# Designing a nanobody against a translation elongation factor-like protein

The target is a translation elongation factor-like protein from the Microgenomates group, possibly a single domain of it.

Target sequence: MAKEGKKVGIVTHFYDKLGVGIIKLEGPLKKGDHLRFEGHSTNFDQVVSEMQFDHKDIDSGAKGKEVGIKLDDKVREGDKVYLV

Starting nanobody, numbered sequentially along its chain: QVQLQESGGGLVQAGGSLRLSCAASGSFDRHNRMGWYRQAPGKQRELLASIGSEGGTDYADSVKDRFTISRDNAKNTVYLQINSLKPEDTAVYYCNSRPPFAPSSEGSYWGQGTQVTVSS

Folding the sequences together gives this model.
């Protein structure tokens, strides 16, 4: 699982019923990017497949935006997000 | 979960105006998109206006010149100003709170509705 990736965001909310995480971006992110989610009880990787901002499908997100991403597993507020 | 309470409906003469309010409570999340819908008897519920967490608005073409949606995040409240009312605007008006990726009919939160009746 290799080396520590570049931090690209932090989880600010999780809609557990929908499996959607809200991530405040600290760097650019696009569909197809490989992410690692890390926190006290969180450690998994996934690819960005669906991403929304303000309920519109987007292919990329910029630093400073809070984007919604469909997640494969649960996350908690404060979990860190890395590009790997 | 989110609980929504609409208010501001009533009986009004054609040409009049009303301001509808939708107060959200419970575990409200500011990332939800808020919307106003209406349903007249025998018709399907239709989207009138919606507003995102950053203030971006969308309107149905049929109402965009007469209706204005706004949002006060500090009060967890969304408003719909409805002007130049016509008898065909008579309907139950519903507030909706939609998390990211949620369709309007599933995974969304709905209020109980407020009746607007426009007399000619």
């Amino acid at each position: 699982m290799a080396k520590e990736g570049k931090k690209v965001g932090i989880v600010t909310h999780f809609y557990d019923k929908l499996g959607v995480g809200i991530i405040k971006l600290e760097g650019p992110l696009k569909k197809g990017d490989h992410l690692r989610f890390e926190g006290h009880s969180t450690n998994f990787d996934q690819v960005v497949s669906e991403m929304q901002f303000d309920h519109k499908d987007i292919d990329s997100g910029a630093k400073g935006k809070e984007v919604g991403i469909k997640l494969d597993d649960k996350v908690r507020e404060g979990d860190k997000v890395y590009l790997v | 979960q989110v609980q929504l309470q609409e208010s501001g409906g009533g009986l009004v003469q054609a040409g009049g105006s009303l301001r509808l309010s939708c107060a959200a409570s419970g575990s409200f999340d500011r990332h939800n998109r808020m919307g106003w819908y209406r349903q007249a008897p025998g018709k399907q519920r239709e989207l009138l206006a919606s507003i995102g967490s950053e203030g971006g608005t969308d309107y149905a073409d049929s109402v965009k010149d007469r209706f204005t949606i706004s949002r006060d995040n500090a009060k967890n409240t969304v408003y719909l100003q409805i002007n130049s009312l016509k008898p065909e605007d008579t309907a139950v008006y519903y507030c909706n709170s939609r998390p990211p990726f949620a369709p309007s009919s599933e995974g969304s939160y709905w209020g109980q509705g407020t009746q607007v009746t426009v007399s000619s």

Every structure and binding effect here, however plausible, is computed rather than measured.

## Round 1

Q: What happens to predicted affinity when H31Y is introduced into the starting binder?

A: It holds about steady. Binder H31, in CDR1, lies against target I22 and E66 and hydrogen-bonds to E66. Tyrosine, another polar ring, preserves these contacts and adds a hydrogen bond to target T12, with no evident benefit. The starting design remains the reference, the best design so far, on which each new mutation is made.

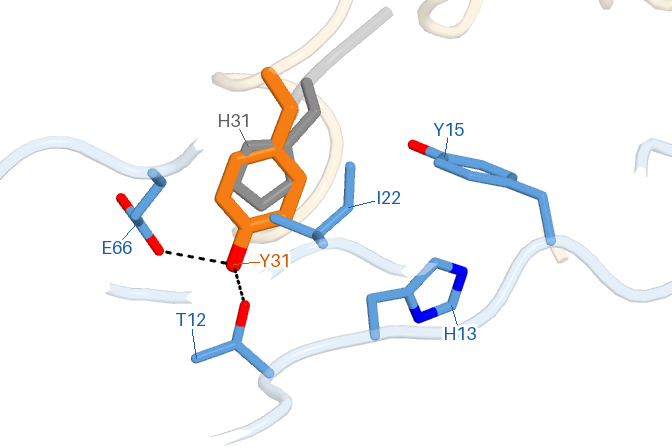
H31Y near target T12, I22 and E66, with the old side chain gray, the new one orange and target residues blue. Throughout, dashed lines are the polar contacts of just the one model drawn; the description keeps to bonds found in a majority of the models.

## Round 2

Q: Does P99I/P100R reduce the binder's predicted affinity?

A: Yes, it reduces it. In CDR3, P99 rests on target Y15 and L18, with a backbone hydrogen bond to target H55, while P100 rests on Y15, I22 and H55. The variant has no reliable pose. Prolines stiffen a loop and fit well against aromatic rings, so shape and packing may both suffer, though neither mutation can be singled out.

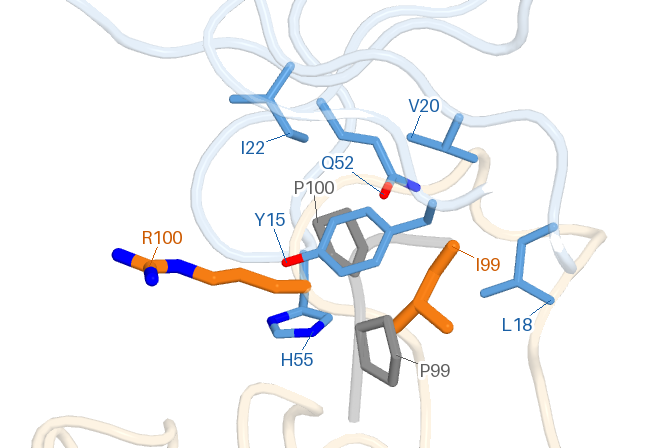
P99I/P100R with target Y15, L18, I22 and H55.

## Round 3

Q: Is S53D/G107Y predicted to be affinity-enhancing, affinity-reducing or neutral?

A: Strongly affinity-enhancing. In CDR3, G107 has no lasting contact, whereas tyrosine covers the hydrophobic L18 on a target helix. In CDR2, D53 keeps the serine's backbone hydrogen bond to target D54, although it brings like charges together.

The surroundings also rearrange. Backbone hydrogen bonds to target H55 pass from binder R98 and P99 to H31 and R33. Binder N32 gains a backbone bond to target Y15, and R33 loses its salt bridge to D54. This round cannot divide the credit, and both mutations enter the new reference.

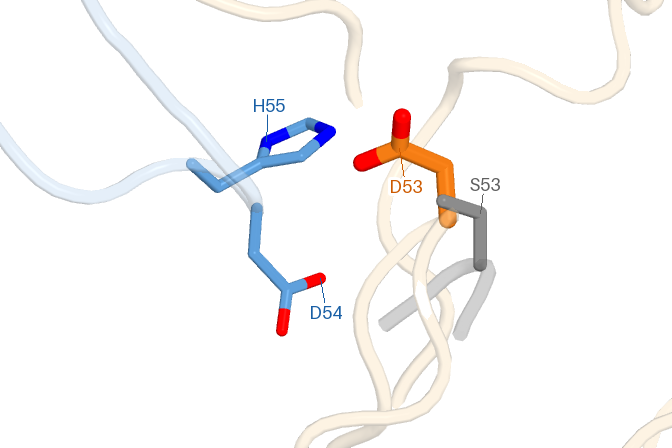
S53D beside target D54 and H55.

## Round 4

Q: How does predicted affinity respond to H31Y in this new reference?

A: It falls. Tyrosine again hydrogen-bonds to target T12 and E66, but it gives up the histidine's present contact with Y15 and leans on H13. Binder D29 loses its hydrogen bond to H13, and binder N32 its bonds to Y15. The larger ring, tolerated earlier, seems to disturb the rearranged CDR1 network.

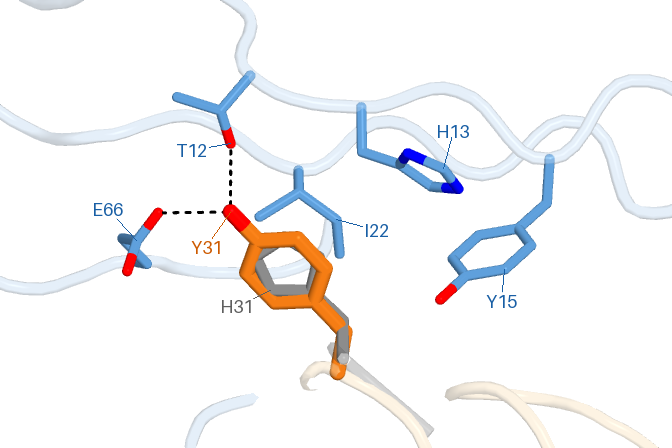
H31Y among target T12, H13, Y15, I22 and E66.

## Round 5

Q: Does Y107G weaken predicted binding?

A: Yes, greatly. Restoring glycine removes the ring that covers target L18, and the binder no longer settles into a dependable pose. Since this variant is the starting design with S53D alone, that mutation cannot deliver the earlier gain by itself. Y107 matters here, probably by burying hydrophobic surface.

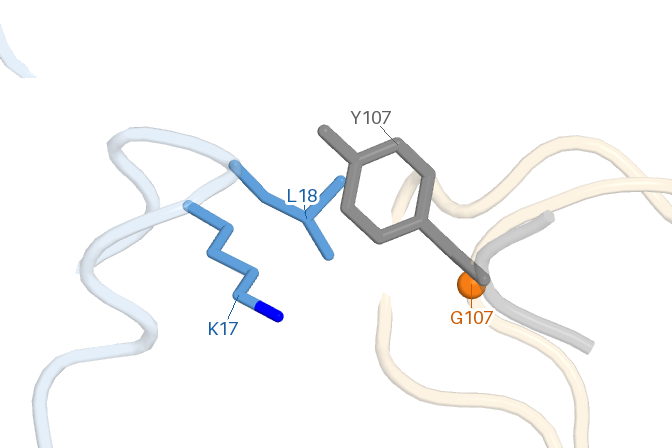
Y107G beside target K17 and L18.

## Round 6

Q: How should H31L/A102L be classified by its predicted effect on affinity?

A: As strongly affinity-reducing, with no trustworthy pose. Leucine cannot reproduce the side-chain hydrogen bond from binder H31 to target E66. In CDR3, A102 only grazes target L18, and a larger residue may not fit there. Either change could be responsible.

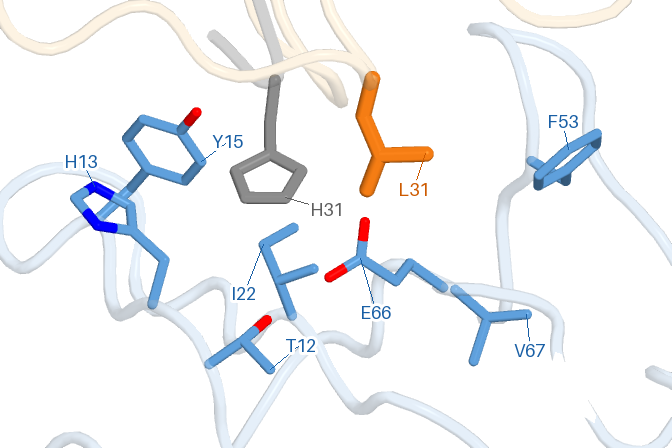
H31L amid target H13, Y15, I22 and E66.

## Round 7

Q: What happens to predicted affinity with F101M?

A: It rises. Binder F101, in CDR3, lies across the target's strands at V20, E50, M51, Q52, G68, I69 and K70, with a backbone hydrogen bond to Q52. Methionine keeps all this except the M51 contact, while binder R33 loses a hydrogen bond to the backbone of target D54. The contacts alone do not explain the gain, but a flexible hydrophobic chain may fit more comfortably than a rigid ring. F101M joins the reference.

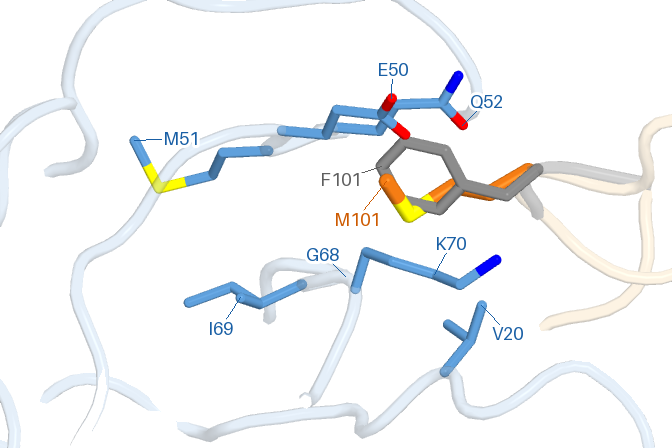
F101M against target V20, E50, Q52, G68, I69 and K70.

## Round 8

Q: Does E54Y lower predicted affinity?

A: Yes, it does. Binder E54, in CDR2, lies against target F53 and D54, makes a backbone hydrogen bond to D54, and sits near the like charge of target E66. Tyrosine retains the contacts and replaces that apparent repulsion with packing and a hydrogen bond to E66. This looks favorable, so the contacts leave the loss unexplained.

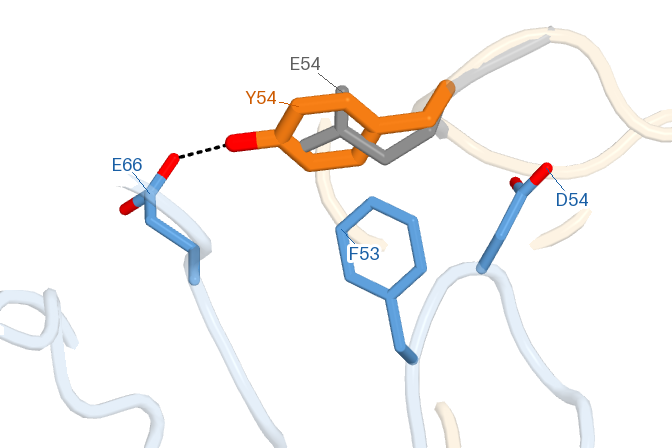
E54Y near target F53, D54 and E66.

## Round 9

Q: Would the predictions class P100L as enhancing, reducing or neutral?

A: Reducing, by a wide margin. Binder P100 sits against target Y15 and H55. Leucine keeps H55 and reaches I22 and G68, but it leaves Y15, as does binder H31. Together with round 2, this suggests that proline's compact ring and constrained backbone matter more than extra reach.

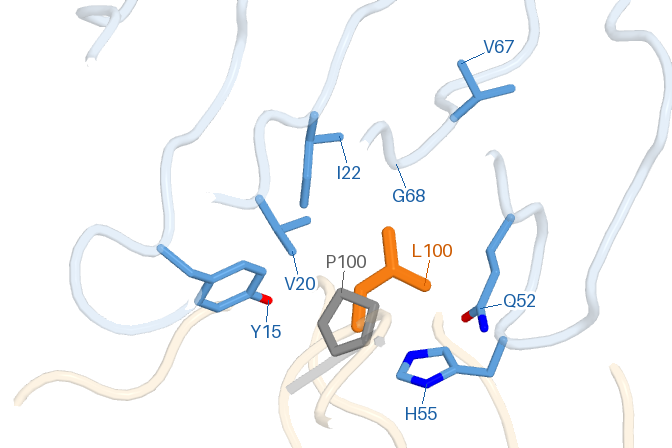
P100L among target Y15, I22, H55 and G68.

## Round 10

Q: Where does predicted affinity go when R30H/G55H is introduced?

A: It falls steeply. Binder R30, in CDR1, forms a salt bridge with target E66, which the shorter, mostly uncharged histidine does not maintain. Binder G55, in CDR2, brushes target D54, and its replacement finds no stable contact. Binder N32 also loses its backbone bond to target Y15. The broken salt bridge is a plausible cause, but its share is not isolated.

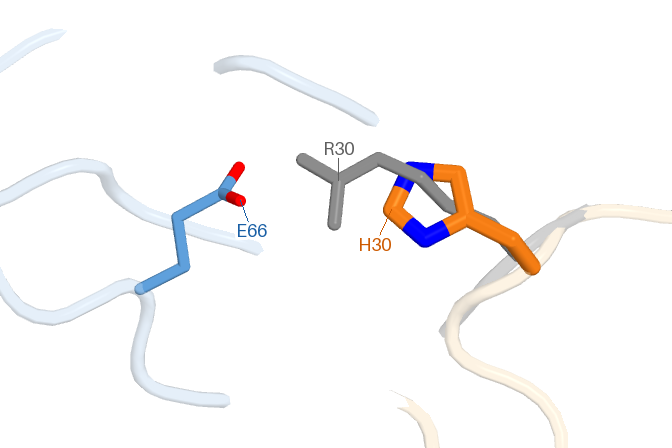
R30H beside target E66.

## Round 11

Q: Does G55F/P103Q reduce predicted affinity?

A: Yes, severely, and no convincing pose emerges. Phenylalanine adds bulk where binder G55 approaches target D54. In CDR3, glutamine replaces a proline that rests on target L18, offering a polar group to a hydrophobic partner. Both could hurt, and this pair cannot tell us which does.

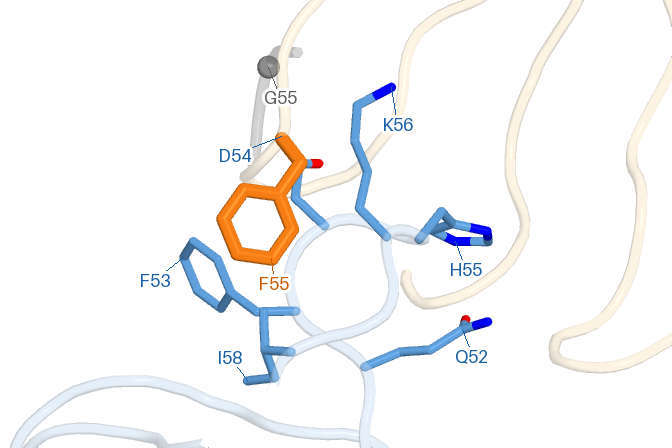
G55F, laid onto the earlier design's pose, near target F53, D54, H55 and K56.

## Round 12

Q: Is G55S expected to enhance affinity, reduce it or leave it alone?

A: To reduce it sharply. Serine loses the glycine's light touch on target D54 and gains nothing lasting. If so small a side chain is costly, CDR2 may need a backbone shape that glycine adopts most easily. That would also fit the results with histidine and phenylalanine here.

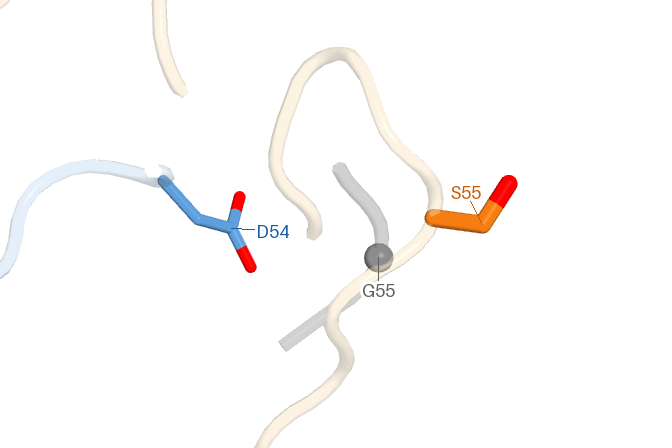
G55S next to target D54.

## Round 13

Q: What does M101I/Y107W do to predicted affinity?

A: It lowers it greatly, leaving the pose uncertain. Both mutations keep hydrophobic character but alter shape. Isoleucine branches close to the backbone where binder M101 stretches over the target's strands, and tryptophan is bulkier than the Y107 that covers target L18. At least one of these sites appears sensitive to shape.

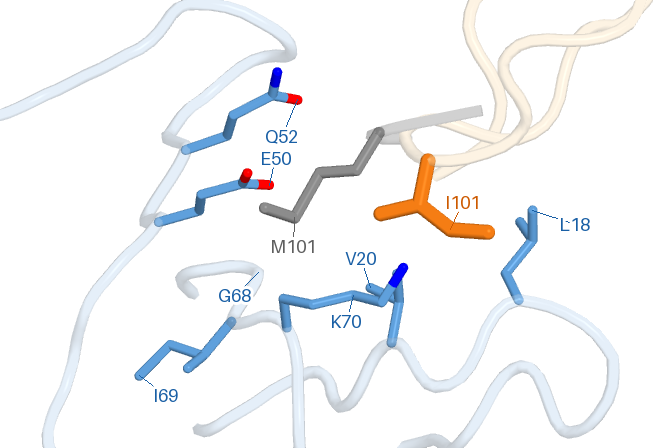
M101I, laid onto the earlier design's pose, with target V20, E50, Q52, G68, I69 and K70.

## Round 14

Q: Does G52D cost the binder predicted affinity?

A: Yes, a great deal. Binder G52, in CDR2, just reaches target D54 and H55, and the variant cannot be placed with confidence. Aspartate may crowd this approach. It also adds negative charge next to binder D53 and E54, facing the acidic target D54.

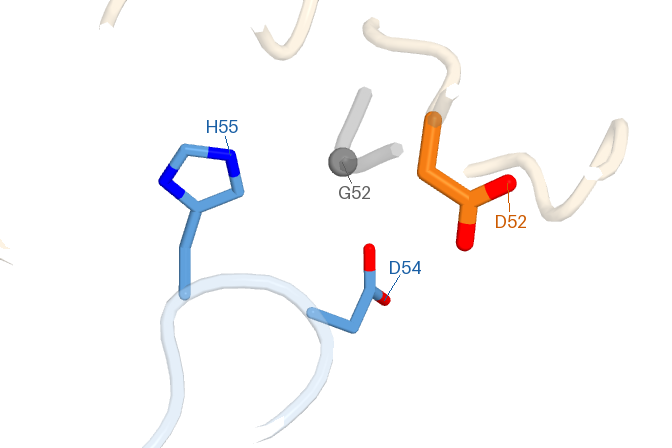
G52D near target D54 and H55.

## Round 15

Q: In terms of predicted affinity, is H31R enhancing, reducing or neutral?

A: Reducing. Arginine might seem a natural partner for target E66, but it loses the histidine's contacts with both E66 and Y15 and lies on H13 and I22. Binder D29 parts from H13 and binder N32 loses its backbone bond to Y15, although P100 picks up I22. As in round 4, a larger residue seems to unsettle its CDR1 neighbors.

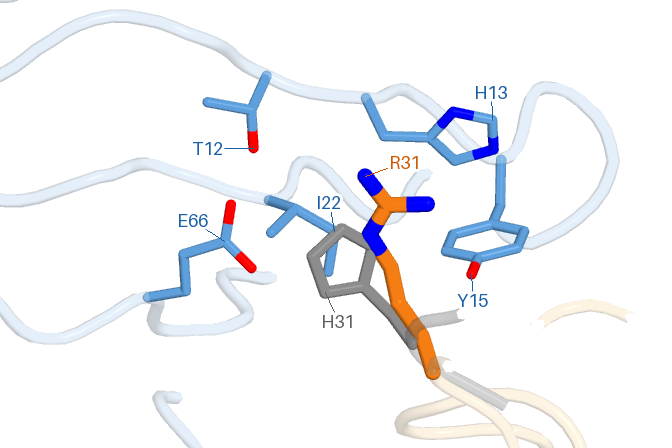
H31R among target H13, Y15, I22 and E66.

## Round 16

Q: What happens to predicted affinity when P103I is introduced?

A: It stays about the same. Binder P103 touches target L18, whereas isoleucine makes no persistent contact. That touch appears dispensable, perhaps because binder P99 and Y107 also cover L18. The reference keeps its proline.

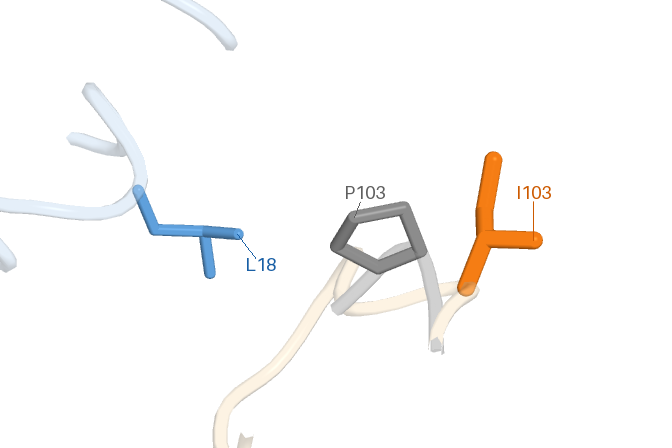
P103I beside target L18.

## Round 17

Q: Does E54I reduce predicted affinity?

A: Yes, by a large amount. Isoleucine still lies against target F53 and D54, but the backbone hydrogen bonds to D54 from binder positions 53, 54 and 56 disappear. Binder D53 now sits near the like charge of target E66, and a regained salt bridge from binder R33 to D54 does not compensate. The branched side chain may distort the CDR2 turn.

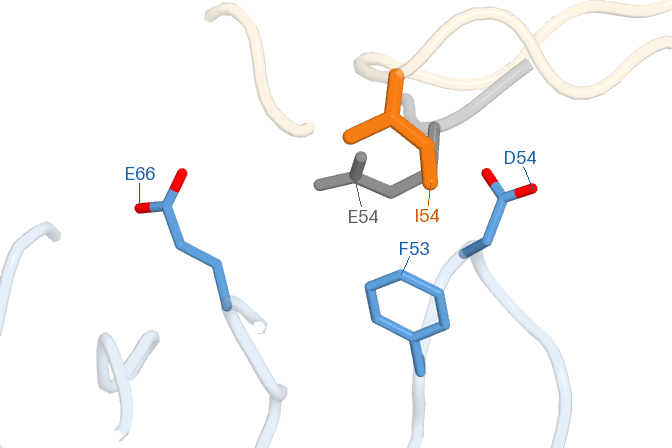
E54I with target F53, D54 and E66.

## Round 18

Q: Which predicted class fits R33S: affinity-enhancing, affinity-reducing or neutral?

A: Affinity-enhancing. Binder R33, in CDR1, rests on target H55 and bonds to it through the backbone, but carries a positive charge close to target K56. Serine preserves both interactions with H55 and removes that charge, so relief of repulsion is a likely explanation. R33S joins the reference.

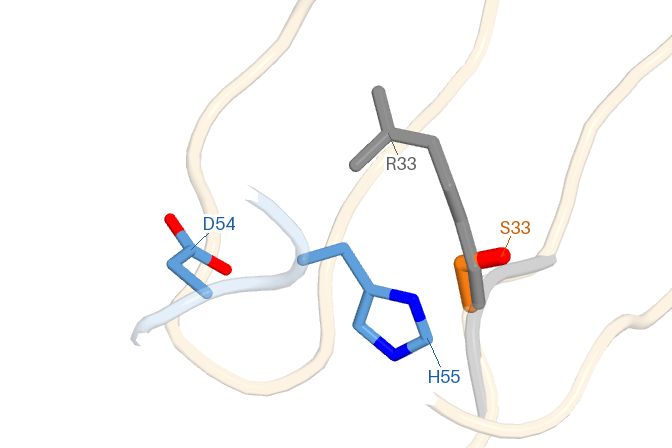
R33S beside target D54 and H55.

## Round 19

Q: How does predicted affinity change with E54H?

A: It falls. Histidine keeps the packing on target F53 and D54 and the backbone bond to D54. Elsewhere, binder H31 stops packing on target E66 and binder N32 loses its backbone bond to target Y15, hinting at a shift in CDR1. Tyrosine, isoleucine and histidine all remove the negative charge near E66, yet all fare worse than glutamate, for no shared reason that the contacts reveal.

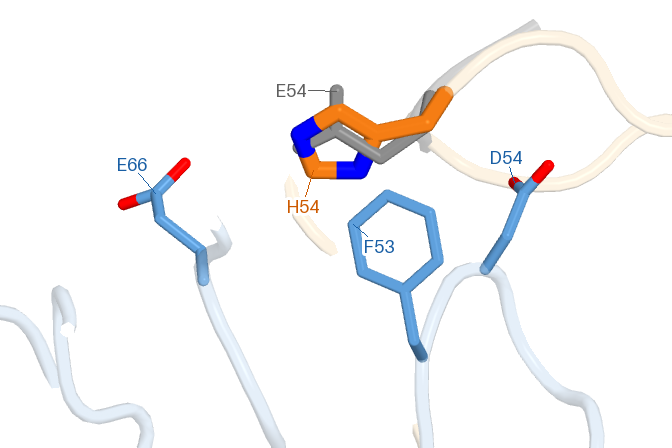
E54H near target F53, D54 and E66.

## The resulting design

The best design overall comes from round 18 and carries R33S/S53D/F101M/G107Y. Its interface is modelled with confidence, and it is predicted to bind far better than the starting nanobody.

Final sequence: QVQLQESGGGLVQAGGSLRLSCAASGSFDRHNSMGWYRQAPGKQRELLASIGDEGGTDYADSVKDRFTISRDNAKNTVYLQINSLKPEDTAVYYCNSRPPMAPSSEYSYWGQGTQVTVSS

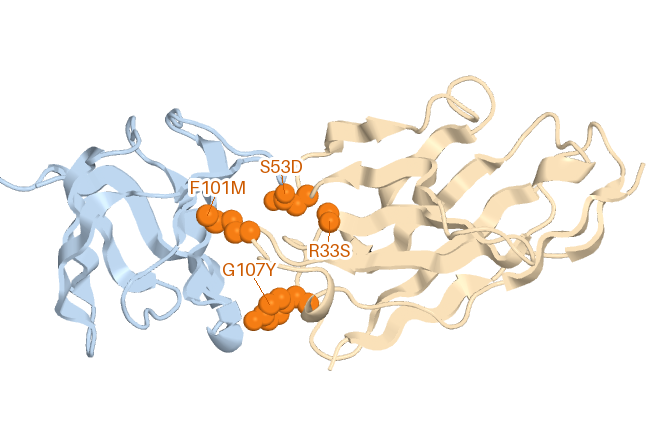
The whole final complex, with the target pale blue, the binder pale orange and the side chains that differ from the start as orange spheres.

## What this target wants from a binder

In CDR3, the predictions favor hydrophobic side chains of particular shapes. Tyrosine at 107 covers target L18, and methionine at 101 spans the strands around target V20, Q52 and G68 better than phenylalanine does. Prolines at 99 and 100 sit against target Y15, with the clearer evidence for P100. Position 103 tolerates isoleucine.

In CDR1, they favor an intact polar network: binder D29 and N32 bonding to target H13 and Y15, and binder R30 and H31 engaging target E66. At 33, a small, uncharged serine holds target H55 without bringing positive charge toward target K56, which forms a salt bridge with binder D58 in the final model.

In CDR2, they favor a turn whose backbone hydrogen-bonds to target D54, with glycines at 52 and 55 and glutamate at 54. D53 is retained, though its own benefit is unproven.

The predictions argue against adding side chains at those glycines, enlarging H31, replacing P100 or removing the Y107 ring. They also caution against assuming that an extra hydrogen bond or the removal of a like charge will help, since the neighboring contacts often shift as well.